Substitutions in a minibinder against a HotDog ACOT-type protein

The target was a HotDog ACOT-type domain-containing protein from Thermodesulfobacteriota, and the sequence used may represent one domain of it. The site comprised a helix rich in charged side chains, the end of a strand and the neighbouring loops.

Target sequence: MGNESVRESVEVSNSELVFPTHTNHYGTIFGGRVLELMDMTGAMAAMRFAGEDTVTASIEAVDFKKPVKVGDIMEVKARVIYTAHTSMVVKVDVYKVGKFSPGVEFTCRGYLVFVAVDADGKPIPVPALKVVTEEDKKYWKIGESVKNRCRERQASEEN

Starting minibinder, 65 residues: SEEEELKVFEAIVSGENLDDPEMQRLAKEYYAKMDPEEKKRMEARLKYYSEVFPEYKKAWDVVFK

Folding the sequences together gives this model.
């Protein structure tokens, strides 16, 4: 309905057991599979926030600092941290839980840009993101920088 | 193009290029083309962020004054 002009971000979580079909011969998950889960989880956060379909516009580089192995459980958590007119920046965090360990270990973080679209693929406006705490303001500024870099890359390619 | 105007508008409302008269003109032209409900949402959005982040007050002045 037309009067939810400021909206809270909803964290979306996704858990996946790592199967051999998604790993190399050493049992380490493919980086592309991790990116796929990050994109899927990020898209869910973006779609729930916007109330509209979304498309991925950009994925910033991700450093995979810790291997994830067959039998580990990946936990992927995503939330919108910044919004522009039609786009959203989503912070996506990846954790692993070993098959016999109760500990949760942070493995990587990515920032993805999604655009809300109508049925014809045309960009449409998204709600404003509620920003209250100092942590909210911190991640707003991080997301603003991510979006600015995306814009700058597109402008550079047009020259 | 409409796509280029959108990028300029988004930059202006994020506080970028505020001193560039051509960017100001393009942003105002894009805003003028928005349908009325979209204009109301954009105005409310920018007003909200101008109260949260003081730097966004300049962006408000560029687009709506």
């Amino acid at each position: 309905m037309g009067n939810e002009s400021v909206r809270e971000s909803v964290e979306v979580s996704n858990s996946e057991l790592v199967f051999p079909t998604h790993t190399n011969h050493y049992g380490t998950i493919f980086g592309g599979r991790v990116l796929e889960l990050m994109d899927m989880t990020g898209a869910m956060a973006a779609m729930r926030f916007a109330g509209e379909d979304t498309v991925t516009a950009s994925i910033e580089a991700v450093d995979f600092k810790k291997p994830v192995k067959v039998g580990d459980i990946m936990e992927v958590k995503a939330r919108v941290i910044y919004t522009a007119h039609t786009s959203m920046v989503v912070k996506v965090d990846v954790y692993k839980v070993g098959k016999f360990s109760p500990g949760v270990e942070f493995t990587c973080r990515g920032y993805l840009v999604f655009v809300a679209v109508d049925a014809d693929g045309k960009p449409i406006p998204v709600p404003a993101l509620k920003v209250v705490t100092e942590e909210d303001k911190k991640y707003w500024k991080i997301g603003e920088s991510v979006k600015n870099r995306c814009r700058e890359r597109q402008a550079s390619e047009e020259n | 193009s409409e796509e280029e105007e959108l990028k300029v508008f988004e930059a202006i409302v994020s506080g970028e290029n505020l001193d560039d008269p051509e960017m100001q003109r393009l942003a105002k032209e894009y805003y003028a083309k928005m349908d009325p409900e979209e204009k109301k949402r954009m105005e409310a959005r920018l007003k909200y962020y101008s109260e949260v982040f003081p730097e966004y007050k300049k962006a408000w002045d560029v687009v709506f004054k």

At the start, the binder's first helix and the loop after it faced the target's Tyr82, His85, Lys147 and Arg151. Its third helix lay along the target's Thr83 to His85 and Ala128 to Val131, and its fourth reached the target's Trp140 and Glu144. All structures and effects on binding described here were computed, so they are plausible estimates and not measurements. Each mutant was made from, and compared with, the working design, meaning the best design up to that point.

Given Arg45→His and Val52→Tyr, the first mutant was expected to fall far short of the starting design in binding the target. The binder's Arg45, in the third helix, had hydrogen-bonded to the backbone of the target's Thr83 and Ala84, while its Val52 rested against the target's Val131. Histidine has less reach than arginine and tyrosine needs more room than valine, so either could have hurt. The mutant could not be placed reliably on the target.

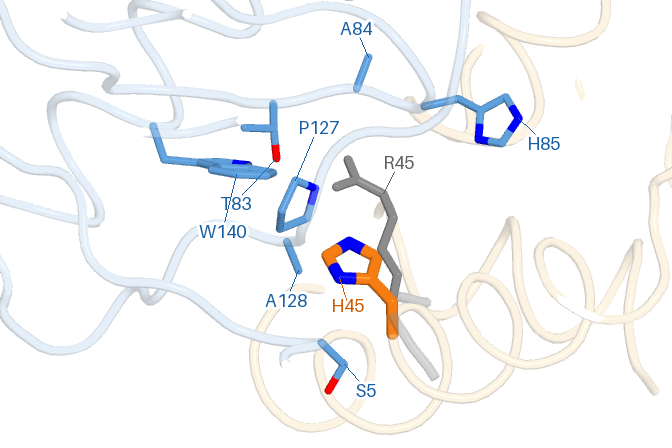
Arg45→His laid onto the earlier pose near the target's Thr83, Ala84 and Ala128, with the old side chain gray, the new one orange and target residues blue. Each close-up shows one of several predicted models, with close polar atoms joined by dashes; the discussion ignores those that don't recur across predictions.

The takeaway for Ala11→Phe with Arg45→Leu was that predicted binding deteriorated. The binder's small Ala11, in the first helix, had sat against the target's Arg151, where a ring may have been too bulky. Leucine at position 45 could offer none of arginine's side-chain hydrogen bonds. No dependable complex emerged to distinguish these explanations.

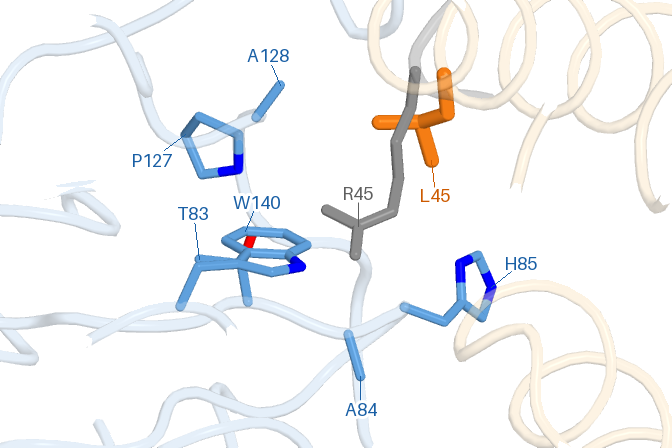
Arg45→Leu beside the target's Thr83, Ala84 and Ala128.

Consider Ser14→Thr, Glu16→Arg, Glu38→Gln and Tyr48→Phe. Relative to the working design, predicted affinity was greatly lowered, and the binding geometry was uncertain. The binder's Ser14 and Glu38 had hydrogen-bonded to the target's Tyr82 and His85, respectively. Its loop residue Glu16 had formed a salt bridge with the target's Arg151, which an arginine would tend to repel. Its Tyr48 had bonded to the backbone of the target's Val131, and phenylalanine lacks the hydroxyl for that. No single substitution could be blamed.

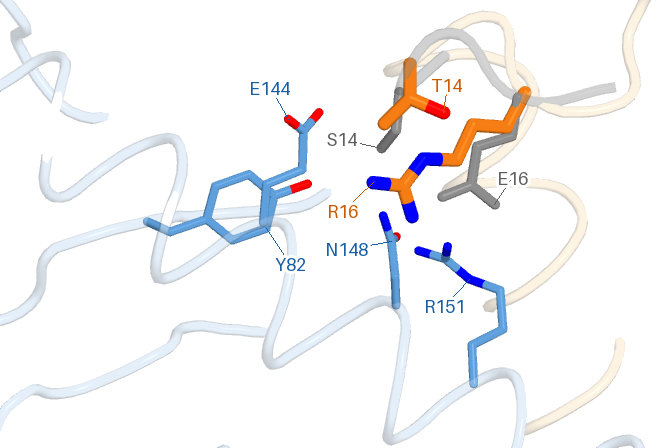
Glu16→Arg and Ser14→Thr laid onto the earlier pose, with the target's Tyr82, Asn148 and Arg151.

In the mutant with Leu6→Glu and Ser14→Thr, the binder's modelled hold on the target was stronger. Leu6, in the binder's first helix, had only grazed the target's His85 and Thr86. Glutamate hydrogen-bonded to the target's backbone from His85 to Ser87 and to the side chains of Thr86 and Ser87, and formed a salt bridge with the target's Lys147. A carboxylate suits such a cluster of donors beside a positive charge. The binder's Thr14 lost serine's bond to the target's Tyr82, so glutamate seemed the likelier contributor, though it was not tested alone. Both substitutions entered the working design.

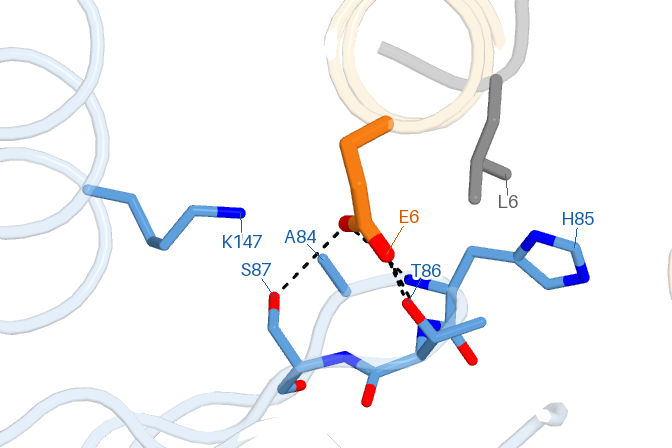
Leu6→Glu, with the old binder laid onto the new pose, near the target's His85, Thr86, Ser87 and Lys147.

What Glu2→Phe and Lys7→Asp produced was essentially unaltered predicted binding. In the first helix, phenylalanine extended a contact with the target's Pro123 to its Lys122, and aspartate added a salt bridge with the target's Arg151. The binder's Tyr30, however, lost its hydrogen bond to the target's His85. Gains and losses may have cancelled, and neither substitution was kept.

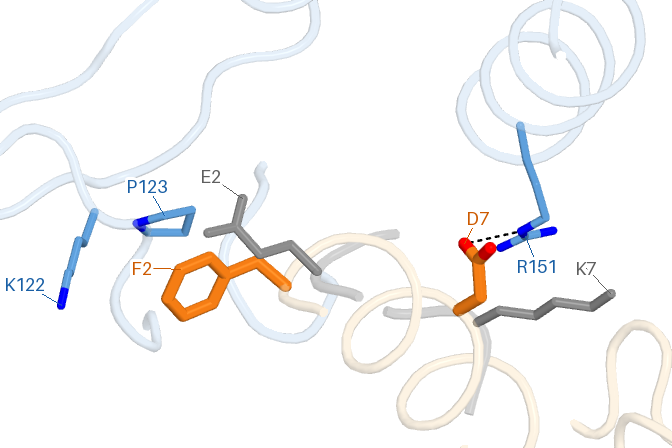
Glu2→Phe and Lys7→Asp with the target's Lys122, Pro123 and Arg151.

Given Arg41→Ala and Tyr56→Val, the mutant was expected to bind less well than the working design. The binder's position 41 had no lasting contact before or after. Its Tyr56, in the fourth helix, had hydrogen-bonded to the target's Trp140 and Glu144, and the short, nonpolar valine engaged neither. That loss was a plausible cause, although the binder's Glu6 also gave up some contacts.

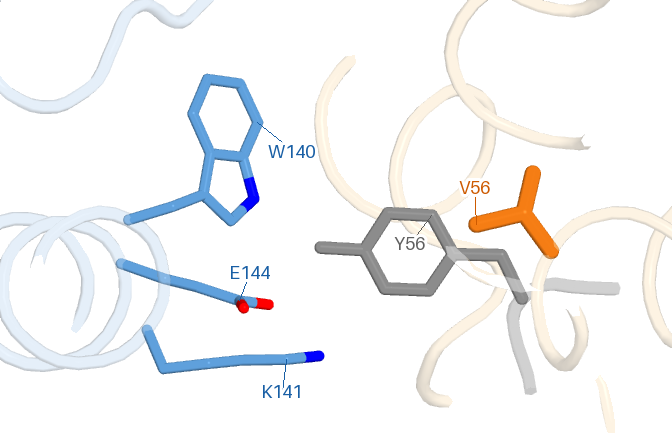
Tyr56→Val near the target's Trp140, Lys141 and Glu144.

For Phe9→Glu with Tyr56→Gln, the takeaway was a decline in computed binding. The binder's Phe9 had lain against the target's Ala84 and His85, and glutamate retained only the His85 contact, adding a hydrogen bond there. Glutamine at position 56 merely brushed the target's Trp140 and lost tyrosine's hydrogen bonds, suggesting that polarity alone was insufficient at that position.

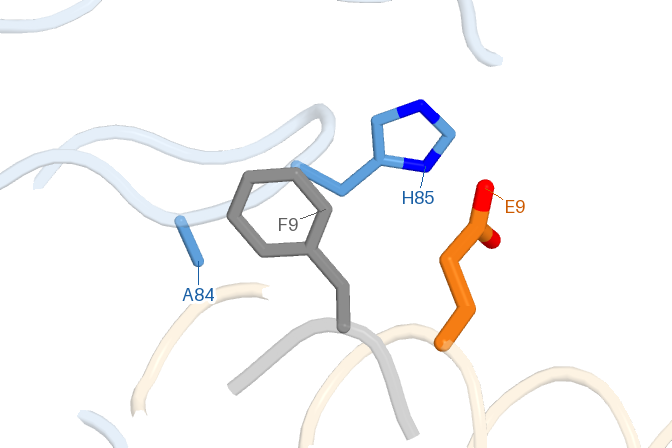
Phe9→Glu beside the target's Ala84 and His85.

Consider Glu6→Ser, Glu10→Ser, Glu37→Asp and Tyr56→Ser. Predicted affinity dropped sharply, and no trustworthy arrangement of the two chains was found. The binder's Glu37 had made no stable contact, but its Glu6 and Glu10 had both paired with the target's Lys147, and Glu10 also with the target's Arg151. Serines removed those charges along with the reach of the binder's Tyr56, probably weakening separate parts of the interface at once.

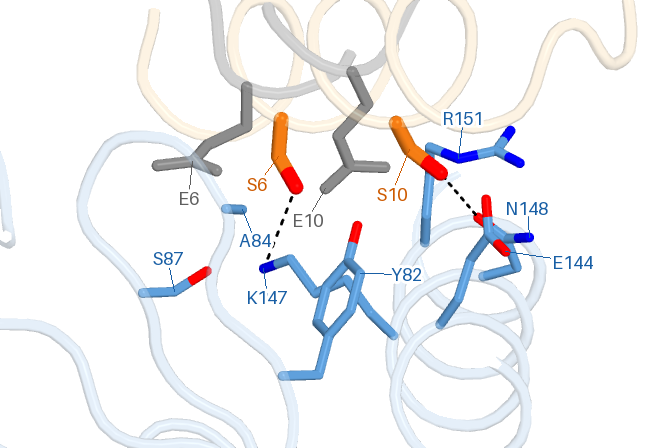
Glu6→Ser and Glu10→Ser with the target's Ala84, Ser87, Lys147 and Arg151.

In the Lys40→Val and Arg45→Gln mutant, the predicted hold on the target was weaker. The binder's position 40 stayed out of the interface. Glutamine at 45 still touched the target's Ala128 but lacked the bonds that arginine had made, in this working design, to the backbone of the target's Ala84 and Val126. Arginine's longer side chain probably reached those carbonyls more easily.

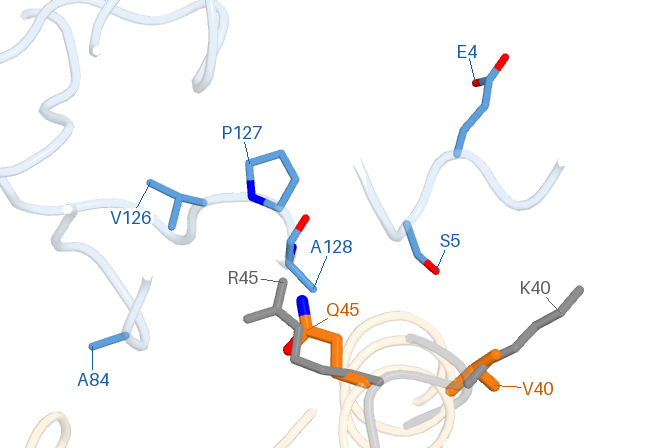
Arg45→Gln and Lys40→Val with the target's Ala84, Val126 and Ala128.

What Glu2→Leu and Tyr30→Ile produced was weaker modelled binding. Leucine lay against the target's Lys122 as well as the Pro123 that glutamate had touched. Isoleucine, in the second helix, could not replace tyrosine's hydrogen bond to the target's His85. That loss may have mattered, but the same bond had disappeared in the Glu2→Phe and Lys7→Asp mutant without a net cost.

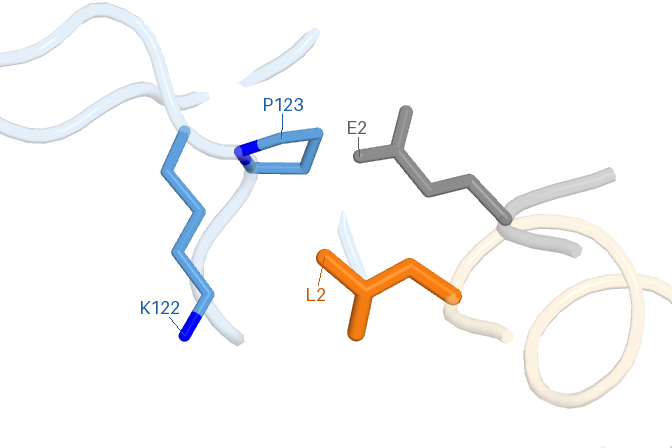
Glu2→Leu beside the target's Lys122 and Pro123.

Given Tyr48→Arg and Val52→Gln, binding was expected to fall far below that of the working design. The binder's Tyr48 had leaned on the target's Val6 and bonded to the backbone of its Val131, while the binder's Val52 met the target's Val131 and Lys137. Flexible polar side chains presumably suited these valines poorly, though the mutant's position was too uncertain to show new contacts.

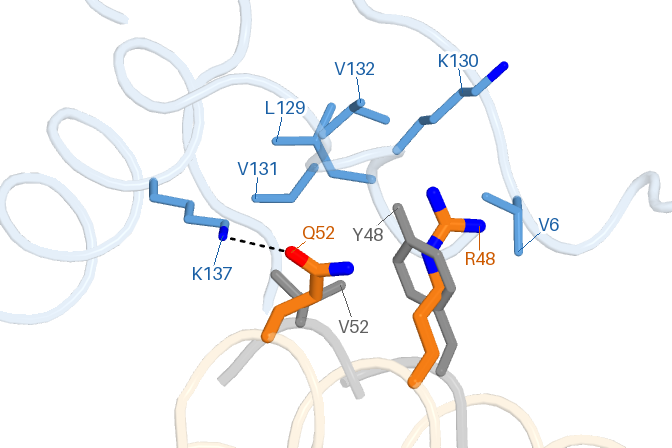
Tyr48→Arg and Val52→Gln near the target's Val6, Val131 and Lys137.

The takeaway for Tyr48→Glu with Tyr56→Val was that predicted binding deteriorated severely, leaving no credible bound structure. One tyrosine had held the target's Val6 and Val131, the other its Trp140 and Glu144. Since Tyr56→Val had earlier accompanied a milder loss, replacing the ring at the binder's position 48 with a charge probably added to the damage.

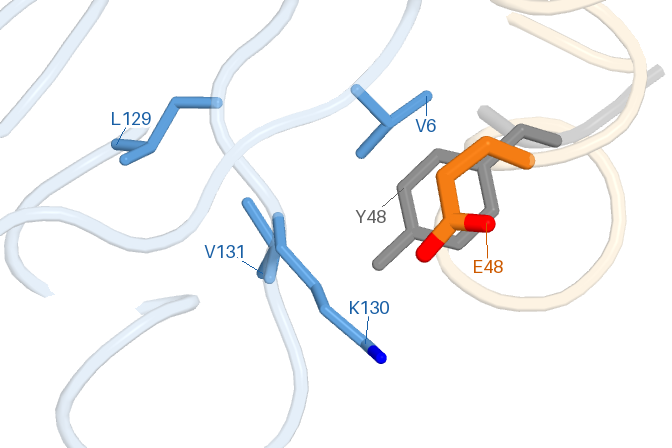
Tyr48→Glu with the target's Val6, Lys130 and Val131.

Consider Glu2→Ile and Arg45→Lys. Relative to the working design, computed affinity was lowered. Isoleucine kept the contact with the target's Pro123 and also met its Thr86. Lysine preserved the positive charge and the bond to the backbone of the target's Val126, but exchanged the target's Ala84 for His85 as a partner. Charge alone may therefore have been a poor substitute for arginine's broad, flat group of hydrogen-bond donors.

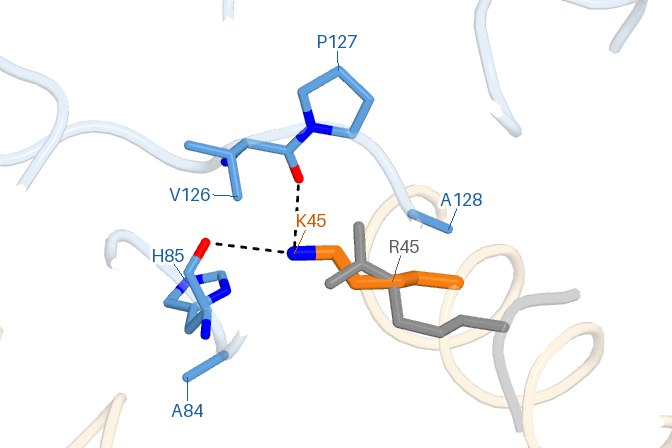
Arg45→Lys near the target's Ala84, His85, Val126 and Ala128.

In the mutant carrying Glu10→Asp, Val13→Ser, Tyr56→Arg and Phe64→Leu, the predicted hold on the target was stronger. Aspartate kept the salt bridges to the target's Lys147 and Arg151 and added a bond to the backbone of its His85. Serine settled against the target's Ala84 and His85, where valine had made no lasting contact. Arginine lay against the target's Trp140 and formed a salt bridge with its Glu144, engaging tyrosine's partners as valine and glutamine had not. The binder's position 64 remained outside the interface. The credit could not be divided, and all four were carried forward.

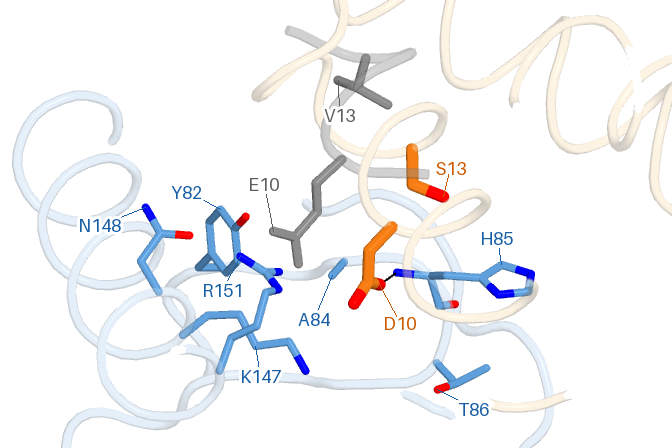
Glu10→Asp and Val13→Ser with the target's Ala84, His85, Lys147 and Arg151.

What Arg41→Thr and Arg45→Ile produced was much weaker predicted binding. The binder's position 41 only skimmed the target in either form. Isoleucine at 45 touched the target's Ser5 and Ala128 but lost arginine's hydrogen bonds to the backbone and side chain of the target's Thr83. Nonpolar contact apparently did not compensate.

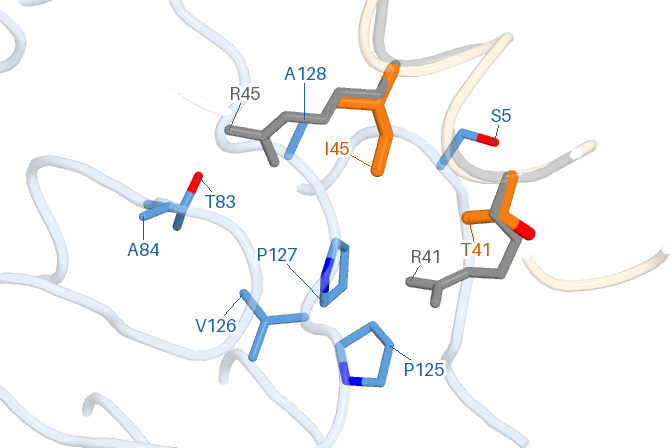
Arg45→Ile and Arg41→Thr near the target's Ser5, Thr83 and Ala128.

Given Glu2→Ser and Leu46→Val, the mutant was expected to surpass the working design in binding the target. Neither position, in the binder's first and third helices, had a persistent target contact before or after, so the contacts did not explain the gain. Both substitutions joined the working design.

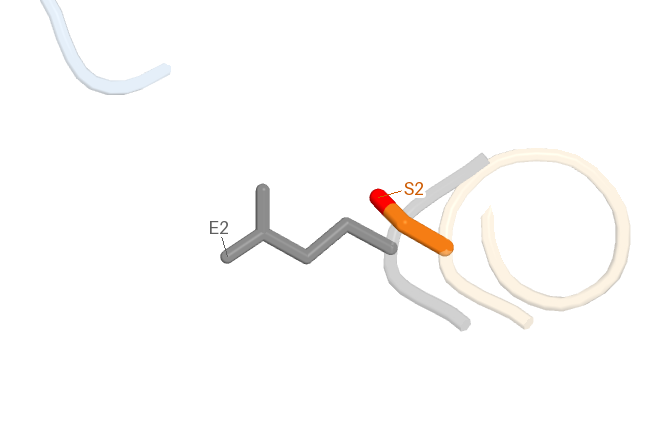
Glu2→Ser, with no target residue close enough to be drawn.

For Glu6→Lys with Val52→Thr, the takeaway was poorer predicted binding. Threonine, similar in shape to valine, kept the contact with the target's Val131. Lysine lost glutamate's hydrogen bonds to the target's His85 and Thr86 and found no stable replacement. This was consistent with that loop preferring a negatively charged acceptor, although a cost from threonine could not be excluded.

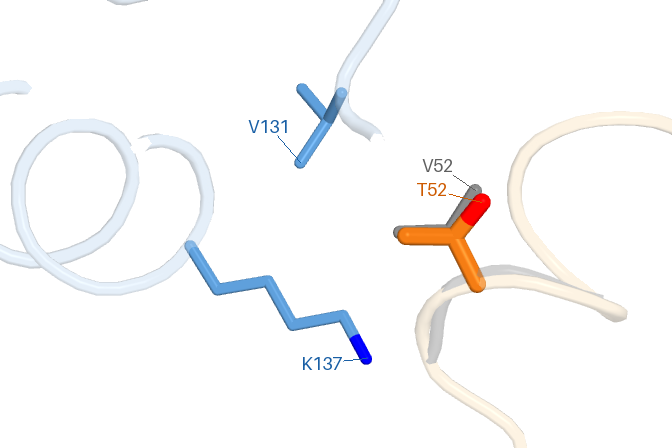
Val52→Thr beside the target's Val131 and Lys137.

Consider Phe9→Gln and Ala59→Gly. Modelled affinity was neither clearly raised nor clearly lowered. Glutamine rested on the target's His85 as phenylalanine had, and the binder's position 59 stayed clear of the target, while polar contacts along the first helix rearranged. A ring thus seemed dispensable at the binder's position 9, but the working design was left unchanged.

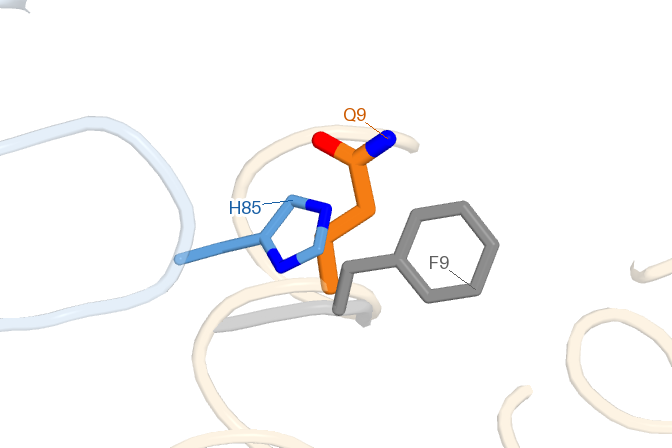
Phe9→Gln beside the target's His85.

In the Phe9→Gln and Tyr48→Glu mutant, the computed hold on the target was far weaker. Glutamine again met the target's His85. Glutamate still touched the target's Val6 but lost tyrosine's contact with its Lys130 and the bond to its Val131 backbone, and the binder's Tyr49 came away from the target's Trp140. Because Phe9→Gln had been tolerated alongside Ala59→Gly, Tyr48→Glu was the probable cause.

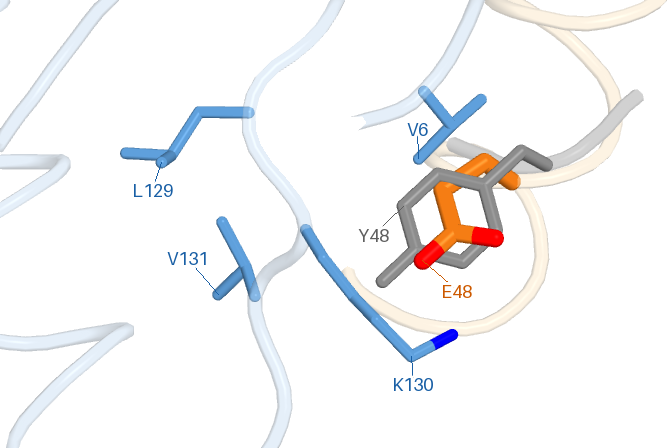
Tyr48→Glu near the target's Val6, Leu129, Lys130 and Val131.

The best design overall was the one obtained on adding Glu2→Ser and Leu46→Val. It also carried Leu6→Glu, Glu10→Asp, Val13→Ser, Ser14→Thr, Tyr56→Arg and Phe64→Leu. It was predicted to bind far better than the starting design, and its interface was modelled with confidence.

Final sequence: SSEEEEKVFDAISTGENLDDPEMQRLAKEYYAKMDPEEKKRMEARVKYYSEVFPERKKAWDVVLK

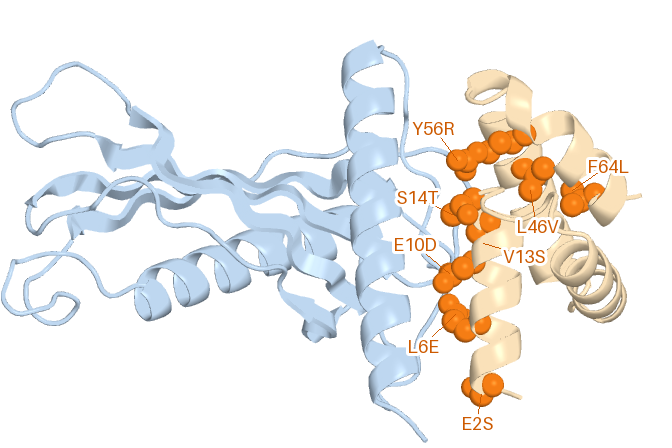
The whole final complex, with the target pale blue, the binder pale orange and side chains that differ from the start as orange spheres.

On the binder's first helix, the predictions favored acidic side chains: Glu6 to hydrogen-bond with the target's His85 and Thr86, and Asp10 to pair with its Lys147 and Arg151. The binder's small Ser13 and Thr14 fitted against the target's Tyr82 to His85 stretch, while position 9 accepted phenylalanine or glutamine. At the binder's position 56, the favored side chains engaged both Trp140 and Glu144 of the target, as tyrosine and arginine did.

On the third helix, the predictions favored Arg45 to donate hydrogen bonds to the target's backbone and Tyr48 to combine ring contact with a backbone bond. The binder's Val52 covered the target's Val131, and its Tyr49 and Phe53, which were never varied, met the target's Trp140. Substitutions always came in groups, so individual effects remained inferences, but every mutant that replaced the binder's Arg45, Tyr48 or Val52 was predicted to bind worse. The predictions also argued against removing the acids at binder positions 6 and 10, and against valine, serine or glutamine at position 56.